The target was the archaeal large ribosomal subunit protein uL29: MAILHVDEIRDMTAAEREVELEQLETELLNEKAVLAAGGAPENPGRIGELKRTIARVKTIQREEGDFDE

The starting binder was a nanobody, numbered sequentially along its chain: QVQLVESGGGLVQAGGSLRLSCAASGSTLSDYTTGWYRQAPGKERELVAAIIAQSGKPYYADSVKGRFTISRDNAKNTVYLQMNSLKPEDTAVYYCAAREGVFSPTYWGQGTQVTVSS

Predicted starting complex, target first:
Amino acid sequence: MAILHVDEIRDMTAAEREVELEQLETELLNEKAVLAAGGAPENPGRIGELKRTIARVKTIQREEGDFDE
Amino acid sequence: QVQLVESGGGLVQAGGSLRLSCAASGSTLSDYTTGWYRQAPGKERELVAAIIAQSGKPYYADSVKGRFTISRDNAKNTVYLQMNSLKPEDTAVYYCAAREGVFSPTYWGQGTQVTVSS
Repeated sequence: MAILHVDEIRDMTAAEREVELEQLETELLNEKAVLAAGGAPENPGRIGELKRTIARVKTIQREEGDFDE
Repeated sequence: QVQLVESGGGLVQAGGSLRLSCAASGSTLSDYTTGWYRQAPGKERELVAAIIAQSGKPYYADSVKGRFTISRDNAKNTVYLQMNSLKPEDTAVYYCAAREGVFSPTYWGQGTQVTVSS
């Protein structure tokens, strides 16, 4: 299990960060759906970890200028 | 466990087209985010295009937008990269890669050479 570190995110291209973000948001949605259905998450802190990682990726996207033309 | 086999590479003149194929075994590709990466001699490997698991949403590097199209055929368990308007700068070994989630291991194919002559 790996945490997505700032250095790794900064080394990505803009396209790579977009792909990572979409995957993270999909995983978050799936974890929330499991919880709403009464299931137990594999890791109790996973939703929080996903949210923090998503925020980190979005911050770096802005810092790196991914949304510039 | 997952095996990825690329095909469709070759030599083509600038302005030409190629279609790369990535056939998978041992998994259902719609459960994986699949991408094409390329690596030219002396350069770092870079993402060219990706197609997101389940949704099929495509993403492209800026250098290939409008020229390349990624697609998935679930019946054939195969992902394609249609490369149009090829440039000498597109010359590289192209690798197929698949990953089930951000924190999951990535499976890589052996690569297929694409050479674009001027």

All structures and binding outcomes below came from computation rather than measurement.

## Design 1

Ile52Arg + Gly101Pro altered the starting nanobody, the initial reference, in which Ile52 of CDR2 lay against target Glu22 and Gly101 of CDR3 grazed target Gln23 and Glu27. So edited, the binder was predicted to bind less strongly. It could not be placed reliably on the target, and neither mutation could be singled out as the cause.

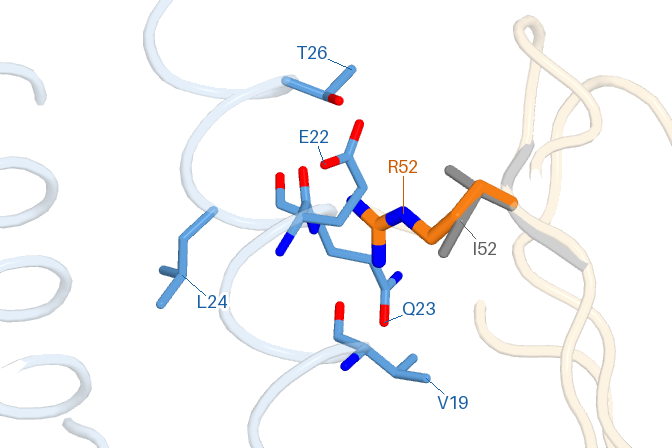
Ile52Arg overlaid on the reference pose near target Val19, Glu22 and Gln23, with the old side chain gray, the new one orange and target residues blue. In every panel, a dashed line is a polar contact in that particular model; the description keeps to bonds found in a majority of the models.

## Design 2

Ala50Trp enlarged a CDR2 residue that touched target Val19. Predicted binding suffered, and no dependable complex emerged. The space beside Val19 probably accommodated a methyl group but not an indole ring.

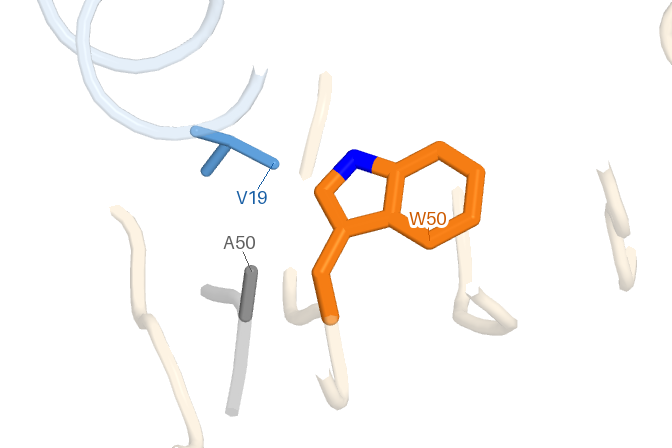
Ala50Trp beside target Val19.

## Design 3

Asp31Asn + Thr34Val changed CDR1 residues that had no lasting contact with the target. The variant was predicted to bind about as strongly as the reference. The replacements also stayed clear of the target, which likely explained the indifference, and they were not kept.

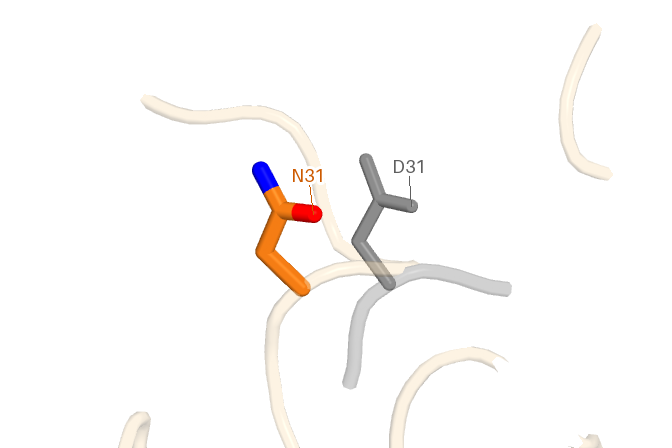
Asp31Asn, with no target residue near enough to draw.

## Design 4

Glu100Asn + Gly101Arg replaced CDR3 residues that both brushed target Gln23, with Gly101 also skirting Glu27. With these mutations, the binder was expected to bind about as strongly as before.

The Asn100 backbone hydrogen-bonded to Gln23. Arg101 lay along Glu27 and formed a salt bridge with target Glu42, but approached the like-charged target Arg46, while binder Thr33 lost its packing against Gln23. Gains and costs may have cancelled, and the reference stood.

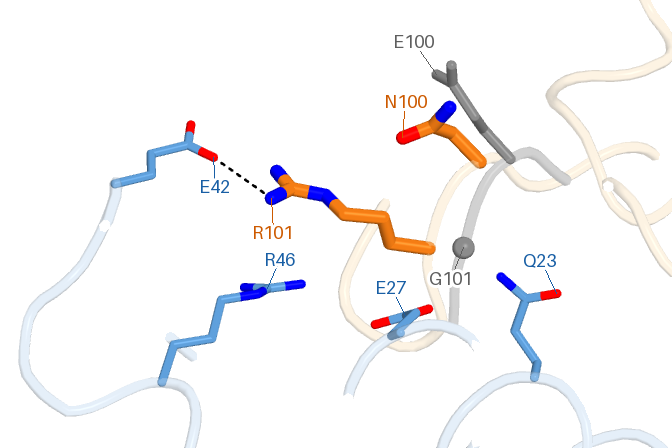
Glu100Asn + Gly101Arg among target Gln23, Glu27, Glu42 and Arg46.

## Design 5

Thr33Gln + Ala50Phe changed the CDR1 threonine that touched and hydrogen-bonded to target Gln23, along with the alanine facing target Val19. Modelled binding declined, leaving no trustworthy pose. Crowding by a ring at position 50 would fit the tryptophan result, although the threonine's loss could also have mattered.

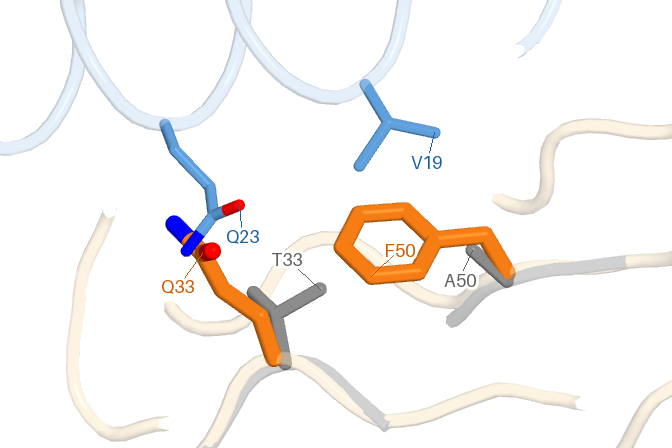
Thr33Gln + Ala50Phe overlaid on the reference pose beside target Val19 and Gln23.

## Design 6

Thr33Arg + Arg99Tyr replaced two hydrogen-bond partners of target Gln23, of which Arg99 in CDR3 also formed a salt bridge with target Glu20. The variant was computed to bind less strongly than the reference. Its placement was uncertain, so disruption of this polar network remained only a plausible explanation.

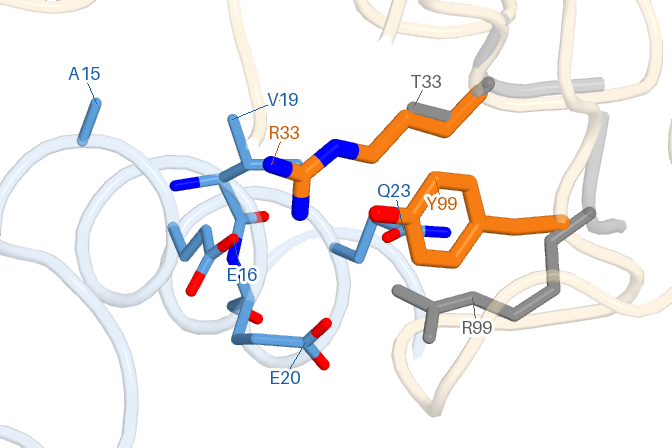
Thr33Arg + Arg99Tyr overlaid on the reference pose near target Val19, Glu20 and Gln23.

## Design 7

Ile52Gln put an amide in place of the hydrocarbon resting against target Glu22. This mutation was predicted to weaken binding, and no reliable pose was found. Glutamate has a nonpolar stem beneath its charge, which a compact aliphatic side chain may have covered better.

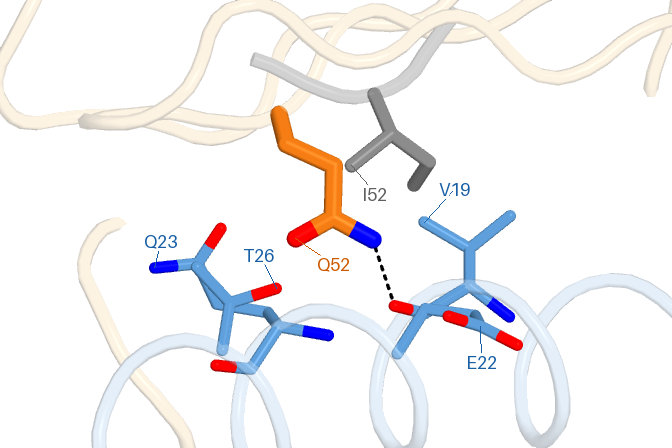
Ile52Gln near target Val19, Glu22, Gln23 and Thr26.

## Design 8

Tyr59Ile + Phe103Arg replaced two aromatic residues. Tyr59 in CDR2 had covered target Glu18, Val19 and Glu22, hydrogen-bonding to the last, and Phe103 in CDR3 had met target Ala2 and Leu24. Predicted binding improved greatly, and this design became the reference.

Ile59 settled against target Ala15, Glu18 and Val19, and binder Lys57 gained a salt bridge to Glu18. Arg103 touched target Leu4, paired with Glu8 and hydrogen-bonded to the backbone of Ile3, while its own backbone bonded to Glu20. Binder Ala50 lost contact with Val19. The smaller residue at 59 and the new polar anchor at 103 could each have helped, but their shares were not separable.

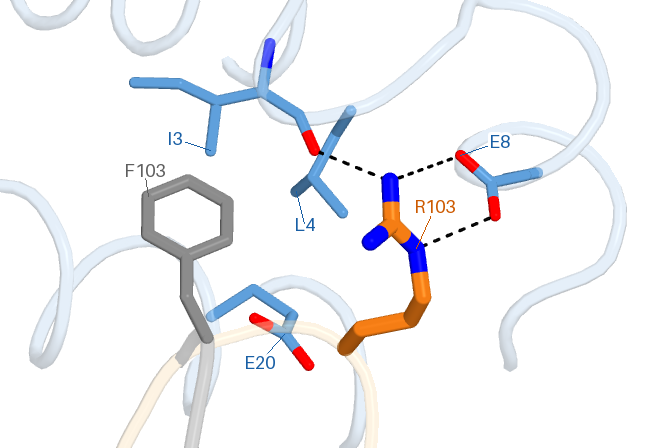
Phe103Arg among target Ile3, Leu4, Glu8 and Glu20, with the earlier binder overlaid on the new pose.

## Design 9

Lys57Arg + Ile59Asn changed the CDR2 lysine bridging target Glu18 and Glu22, and the isoleucine covering target Ala15, Glu18 and Val19. The variant was predicted to bind less strongly than the reference.

Arg57 paired only with Glu22. Asn59 still touched Val19 and hydrogen-bonded to Glu22, but left Ala15 and Glu18. The new hydrogen bond apparently did not repay the lost salt bridge and nonpolar cover.

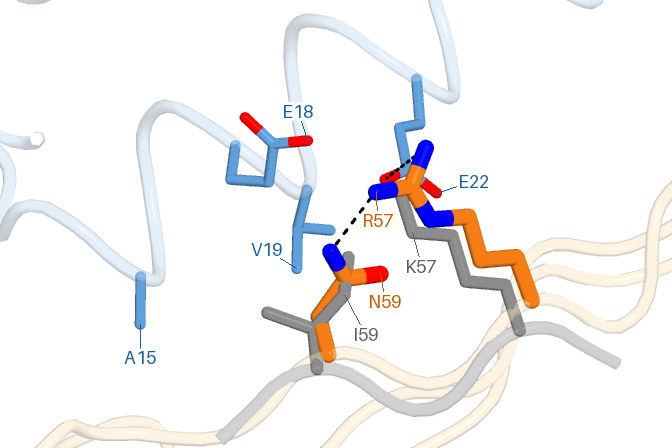
Lys57Arg + Ile59Asn facing target Ala15, Glu18, Val19 and Glu22.

## Design 10

Thr33Phe + Ile52Phe placed rings where the binder had hydrogen-bonded to target Gln23 and leaned on target Glu22. So changed, it was expected to bind far less strongly.

Both rings touched target Val19 and Gln23, and Phe52 retained Glu22. However, the hydrogen bond from position 33 vanished, as did the one between the binder's Arg103 backbone and target Glu20. Two bulky groups on the same stretch of helix may have disturbed the fit despite their added contacts.

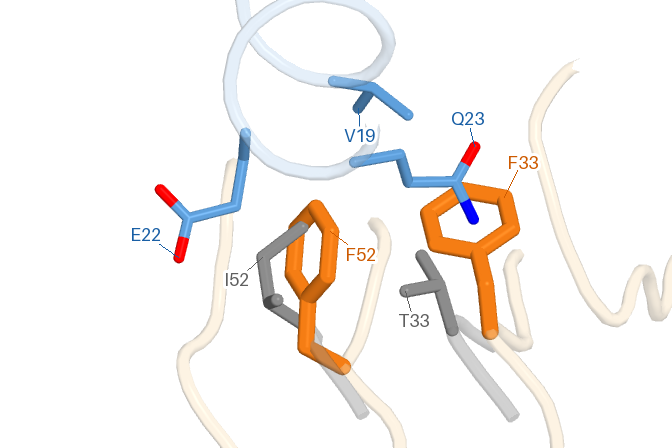
Thr33Phe + Ile52Phe against target Val19, Glu22 and Gln23.

## Design 11

Arg99Leu + Gly101Leu replaced the arginine that touched target Val19 and paired with Glu20, and the glycine near target Gln23 and Glu27. Computed binding was essentially unaffected, and the reference stayed.

Leu99 made only glancing contact, whereas Leu101 nestled against target Gln23, Leu24 and Glu27, and binder Val102 withdrew from Gln23 and Leu24. New packing at 101 may have offset the missing salt bridge.

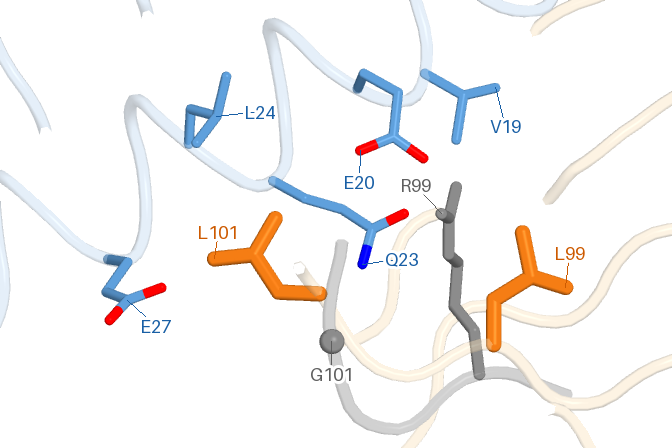
Arg99Leu + Gly101Leu near target Val19, Glu20, Gln23, Leu24 and Glu27.

## Design 12

Ile59Asp + Arg99Phe removed the binder's cover over target Ala15, Glu18 and Val19 together with its salt bridge to target Glu20. The variant was predicted to bind far less strongly than the reference and had no dependable pose. Adding an acid and removing a base probably both ill suited this glutamate-rich helix.

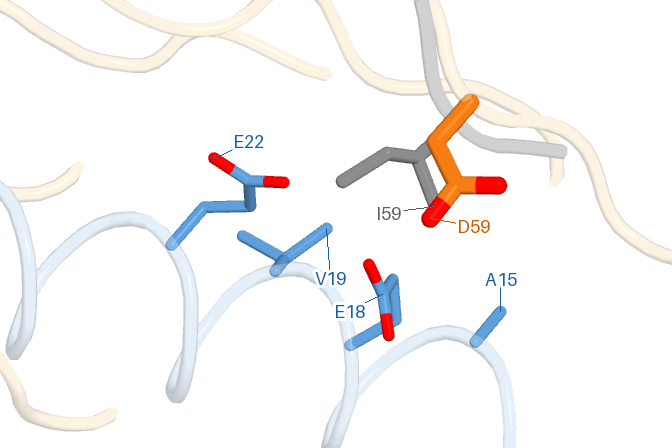
Ile59Asp near target Ala15, Glu18, Val19 and Glu22.

## Design 13

Ile52Lys introduced a positive charge at the binder's contact with target Glu22. With this mutation, weaker binding was predicted.

Lys52 still touched Glu22 and formed a salt bridge with target Glu18, but binder Lys57 lost its bridge to Glu22, and binder Val102 left target Ile3. The second lysine seemed to compete for acids already engaged, while giving up a compact nonpolar side chain.

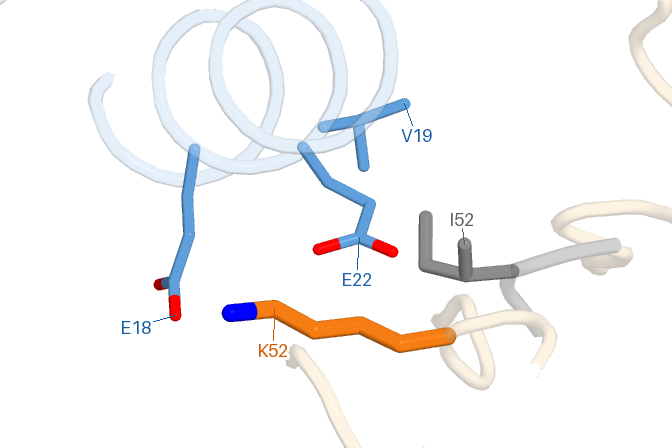
Ile52Lys beside target Glu18, Val19 and Glu22.

## Design 14

Ile59Leu exchanged the residue covering target Ala15, Glu18 and Val19 for its isomer. Modelled binding suffered.

Leu59 kept Glu18 and Val19 but missed Ala15, and binder Asp62 came near the like-charged target Glu69. Since size and hydrophobicity were nearly unchanged, isoleucine's branching close to the backbone probably gave the better fit.

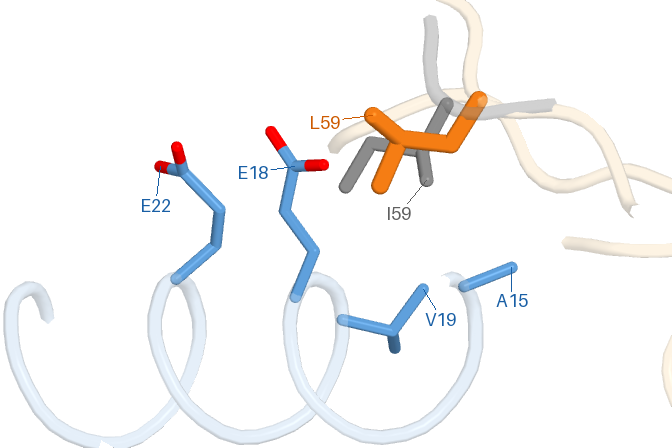
Ile59Leu facing target Ala15, Glu18, Val19 and Glu22.

## Design 15

Gly101Pro + Arg103Tyr changed the glycine skirting target Gln23 and Glu27, and the arginine engaging target Ile3, Leu4, Glu8 and Glu20. The variant was computed to bind about as strongly as the reference and was not adopted.

The Pro101 backbone hydrogen-bonded to Gln23, while Tyr103 lay against target Ile3 and Arg46. Aromatic packing may have substituted for the arginine's polar bonds. Proline's tolerance here also hinted that Ile52Arg had been the liability in design 1, though the backgrounds differed.

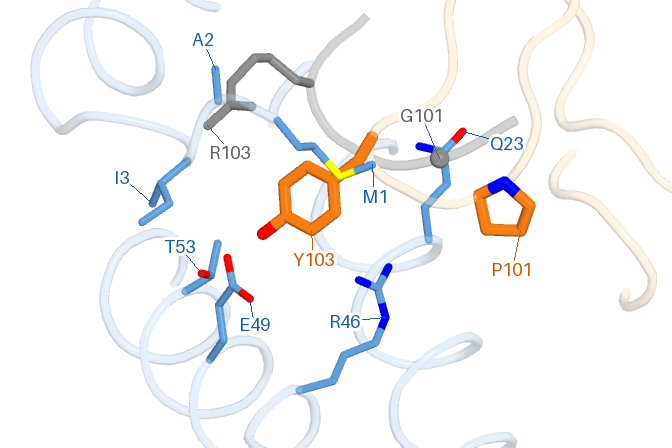
Gly101Pro + Arg103Tyr near target Ile3, Gln23 and Arg46, with the earlier binder overlaid on the new pose.

## Design 16

Ile52Val + Arg103Trp shortened the residue against target Glu22 and replaced the arginine that reached target Ile3, Leu4, Glu8 and Glu20. So edited, the binder was predicted to bind more strongly, and it became the reference.

Val52 touched both Glu22 and Gln23. Trp103 spread across target Ile3, Arg46, Glu49 and Leu50, and binder Gln54 gained contact with target Thr26 and a hydrogen bond to Asn30. The broad indole suited a patch of aliphatic residues and long side-chain stems, and valine may have let CDR2 sit closer. Neither mutation was tested alone.

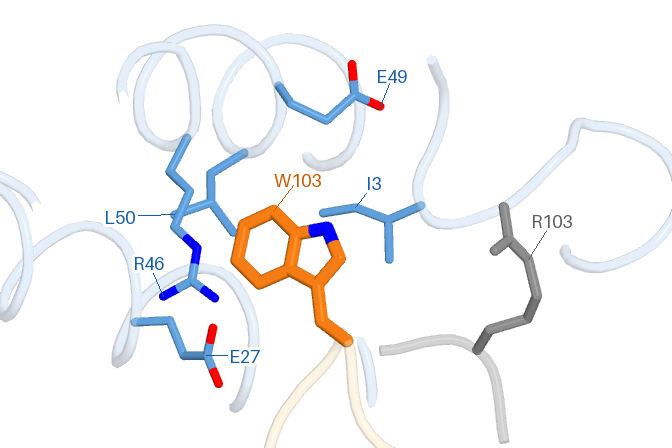
Arg103Trp near target Ile3, Arg46, Glu49 and Leu50, with the earlier binder overlaid on the new pose.

## Design 17

Ser55Tyr + Ile59Glu replaced a CDR2 serine hydrogen-bonded to target Glu22 and the isoleucine over target Ala15, Glu18 and Val19. Predicted binding declined.

Tyr55 found no stable partner. Glu59 touched Val19 but sat close to Glu18 and Glu22, and binder Lys57 lost its salt bridges to both. Charge repulsion and the missing serine hydrogen bond were both likely contributors.

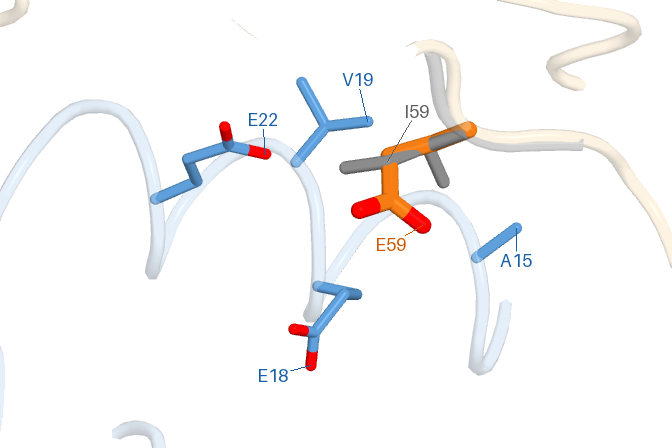
Ile59Glu near target Ala15, Glu18, Val19 and Glu22.

## Design 18

Gly101Thr added a side chain where the binder only grazed target Gln23 and Glu27. The variant was predicted to bind more strongly than the reference and took its place.

Thr101 itself still made little contact, but the backbone of binder Glu100 gained a hydrogen bond to Gln23. Threonine may have steadied the loop. Similar backbone bonds had appeared in designs 4 and 15 without a net gain, so the contacts did not fully explain the result.

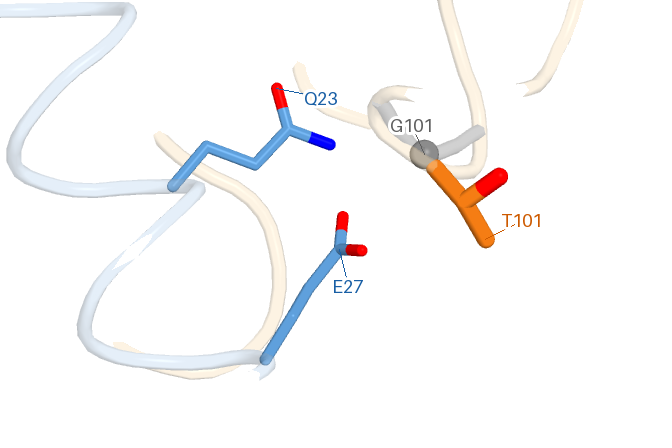
Gly101Thr beside target Gln23 and Glu27.

## Design 19

Ile59Met + Arg99Asn changed the isoleucine on target Glu18 and Val19, and the arginine bonded to target Glu20 and Gln23. With these mutations, the binder was expected to bind far less strongly.

Met59 retained those neighbours and added target Glu22, but Asn99 merely brushed Gln23. Binder Gln54 and Ser55 also lost their holds on target Thr26 and Glu22, respectively. An uncompensated loss of the salt bridge was a plausible cause, as was the flexible methionine unsettling CDR2.

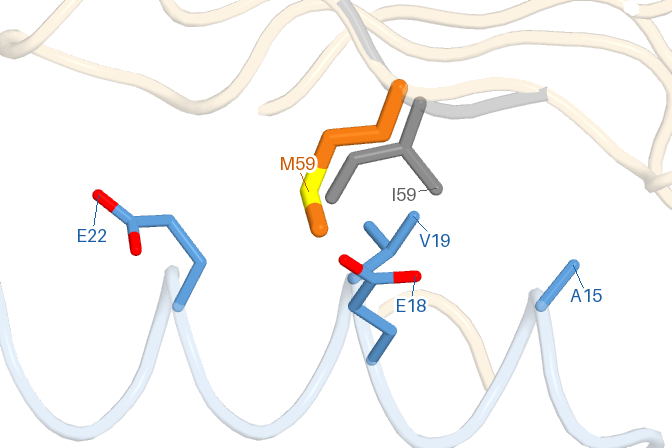
Ile59Met facing target Ala15, Glu18, Val19 and Glu22.

## The final design and the target's preferences

Design 18 was the best overall, carrying Ile52Val + Tyr59Ile + Gly101Thr + Phe103Trp relative to the start. Its interface was modelled with confidence, and its predicted binding was far stronger than the starting nanobody's.

Its sequence was: QVQLVESGGGLVQAGGSLRLSCAASGSTLSDYTTGWYRQAPGKERELVAAIVAQSGKPIYADSVKGRFTISRDNAKNTVYLQMNSLKPEDTAVYYCAARETVWSPTYWGQGTQVTVSS

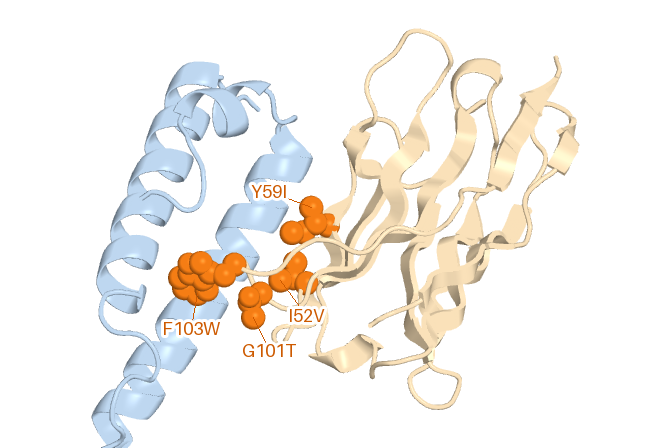
The final complex, with the target pale blue, the binder pale orange and the side chains that differ from the start as orange spheres.

The predictions favored compact, branched aliphatic residues at binder positions 52 and 59, covering target Val19 and the stems of Glu18, Glu22 and Gln23, with framework Leu47 against target Ala15 and Glu16. Polar partners surrounded this core: binder Lys57 paired with Glu18 and Glu22, Ser55 bonded to Glu22, Arg99 paired with Glu20, and Thr33, Arg99 and the Glu100 backbone bonded to Gln23. In CDR3, the predictions favored threonine at 101 beside Val102, which touched target Ile3, Gln23, Leu24 and Glu27. The best design used tryptophan at 103 against target Ile3, Arg46 and Leu50, although arginine and tyrosine had also been accommodated.

The predictions argued against rings at binder position 50, long or polar residues at 52, and acids or even leucine at 59. They also discouraged enlarging Thr33 or surrendering Arg99 without compensation, though that evidence came only from paired mutations.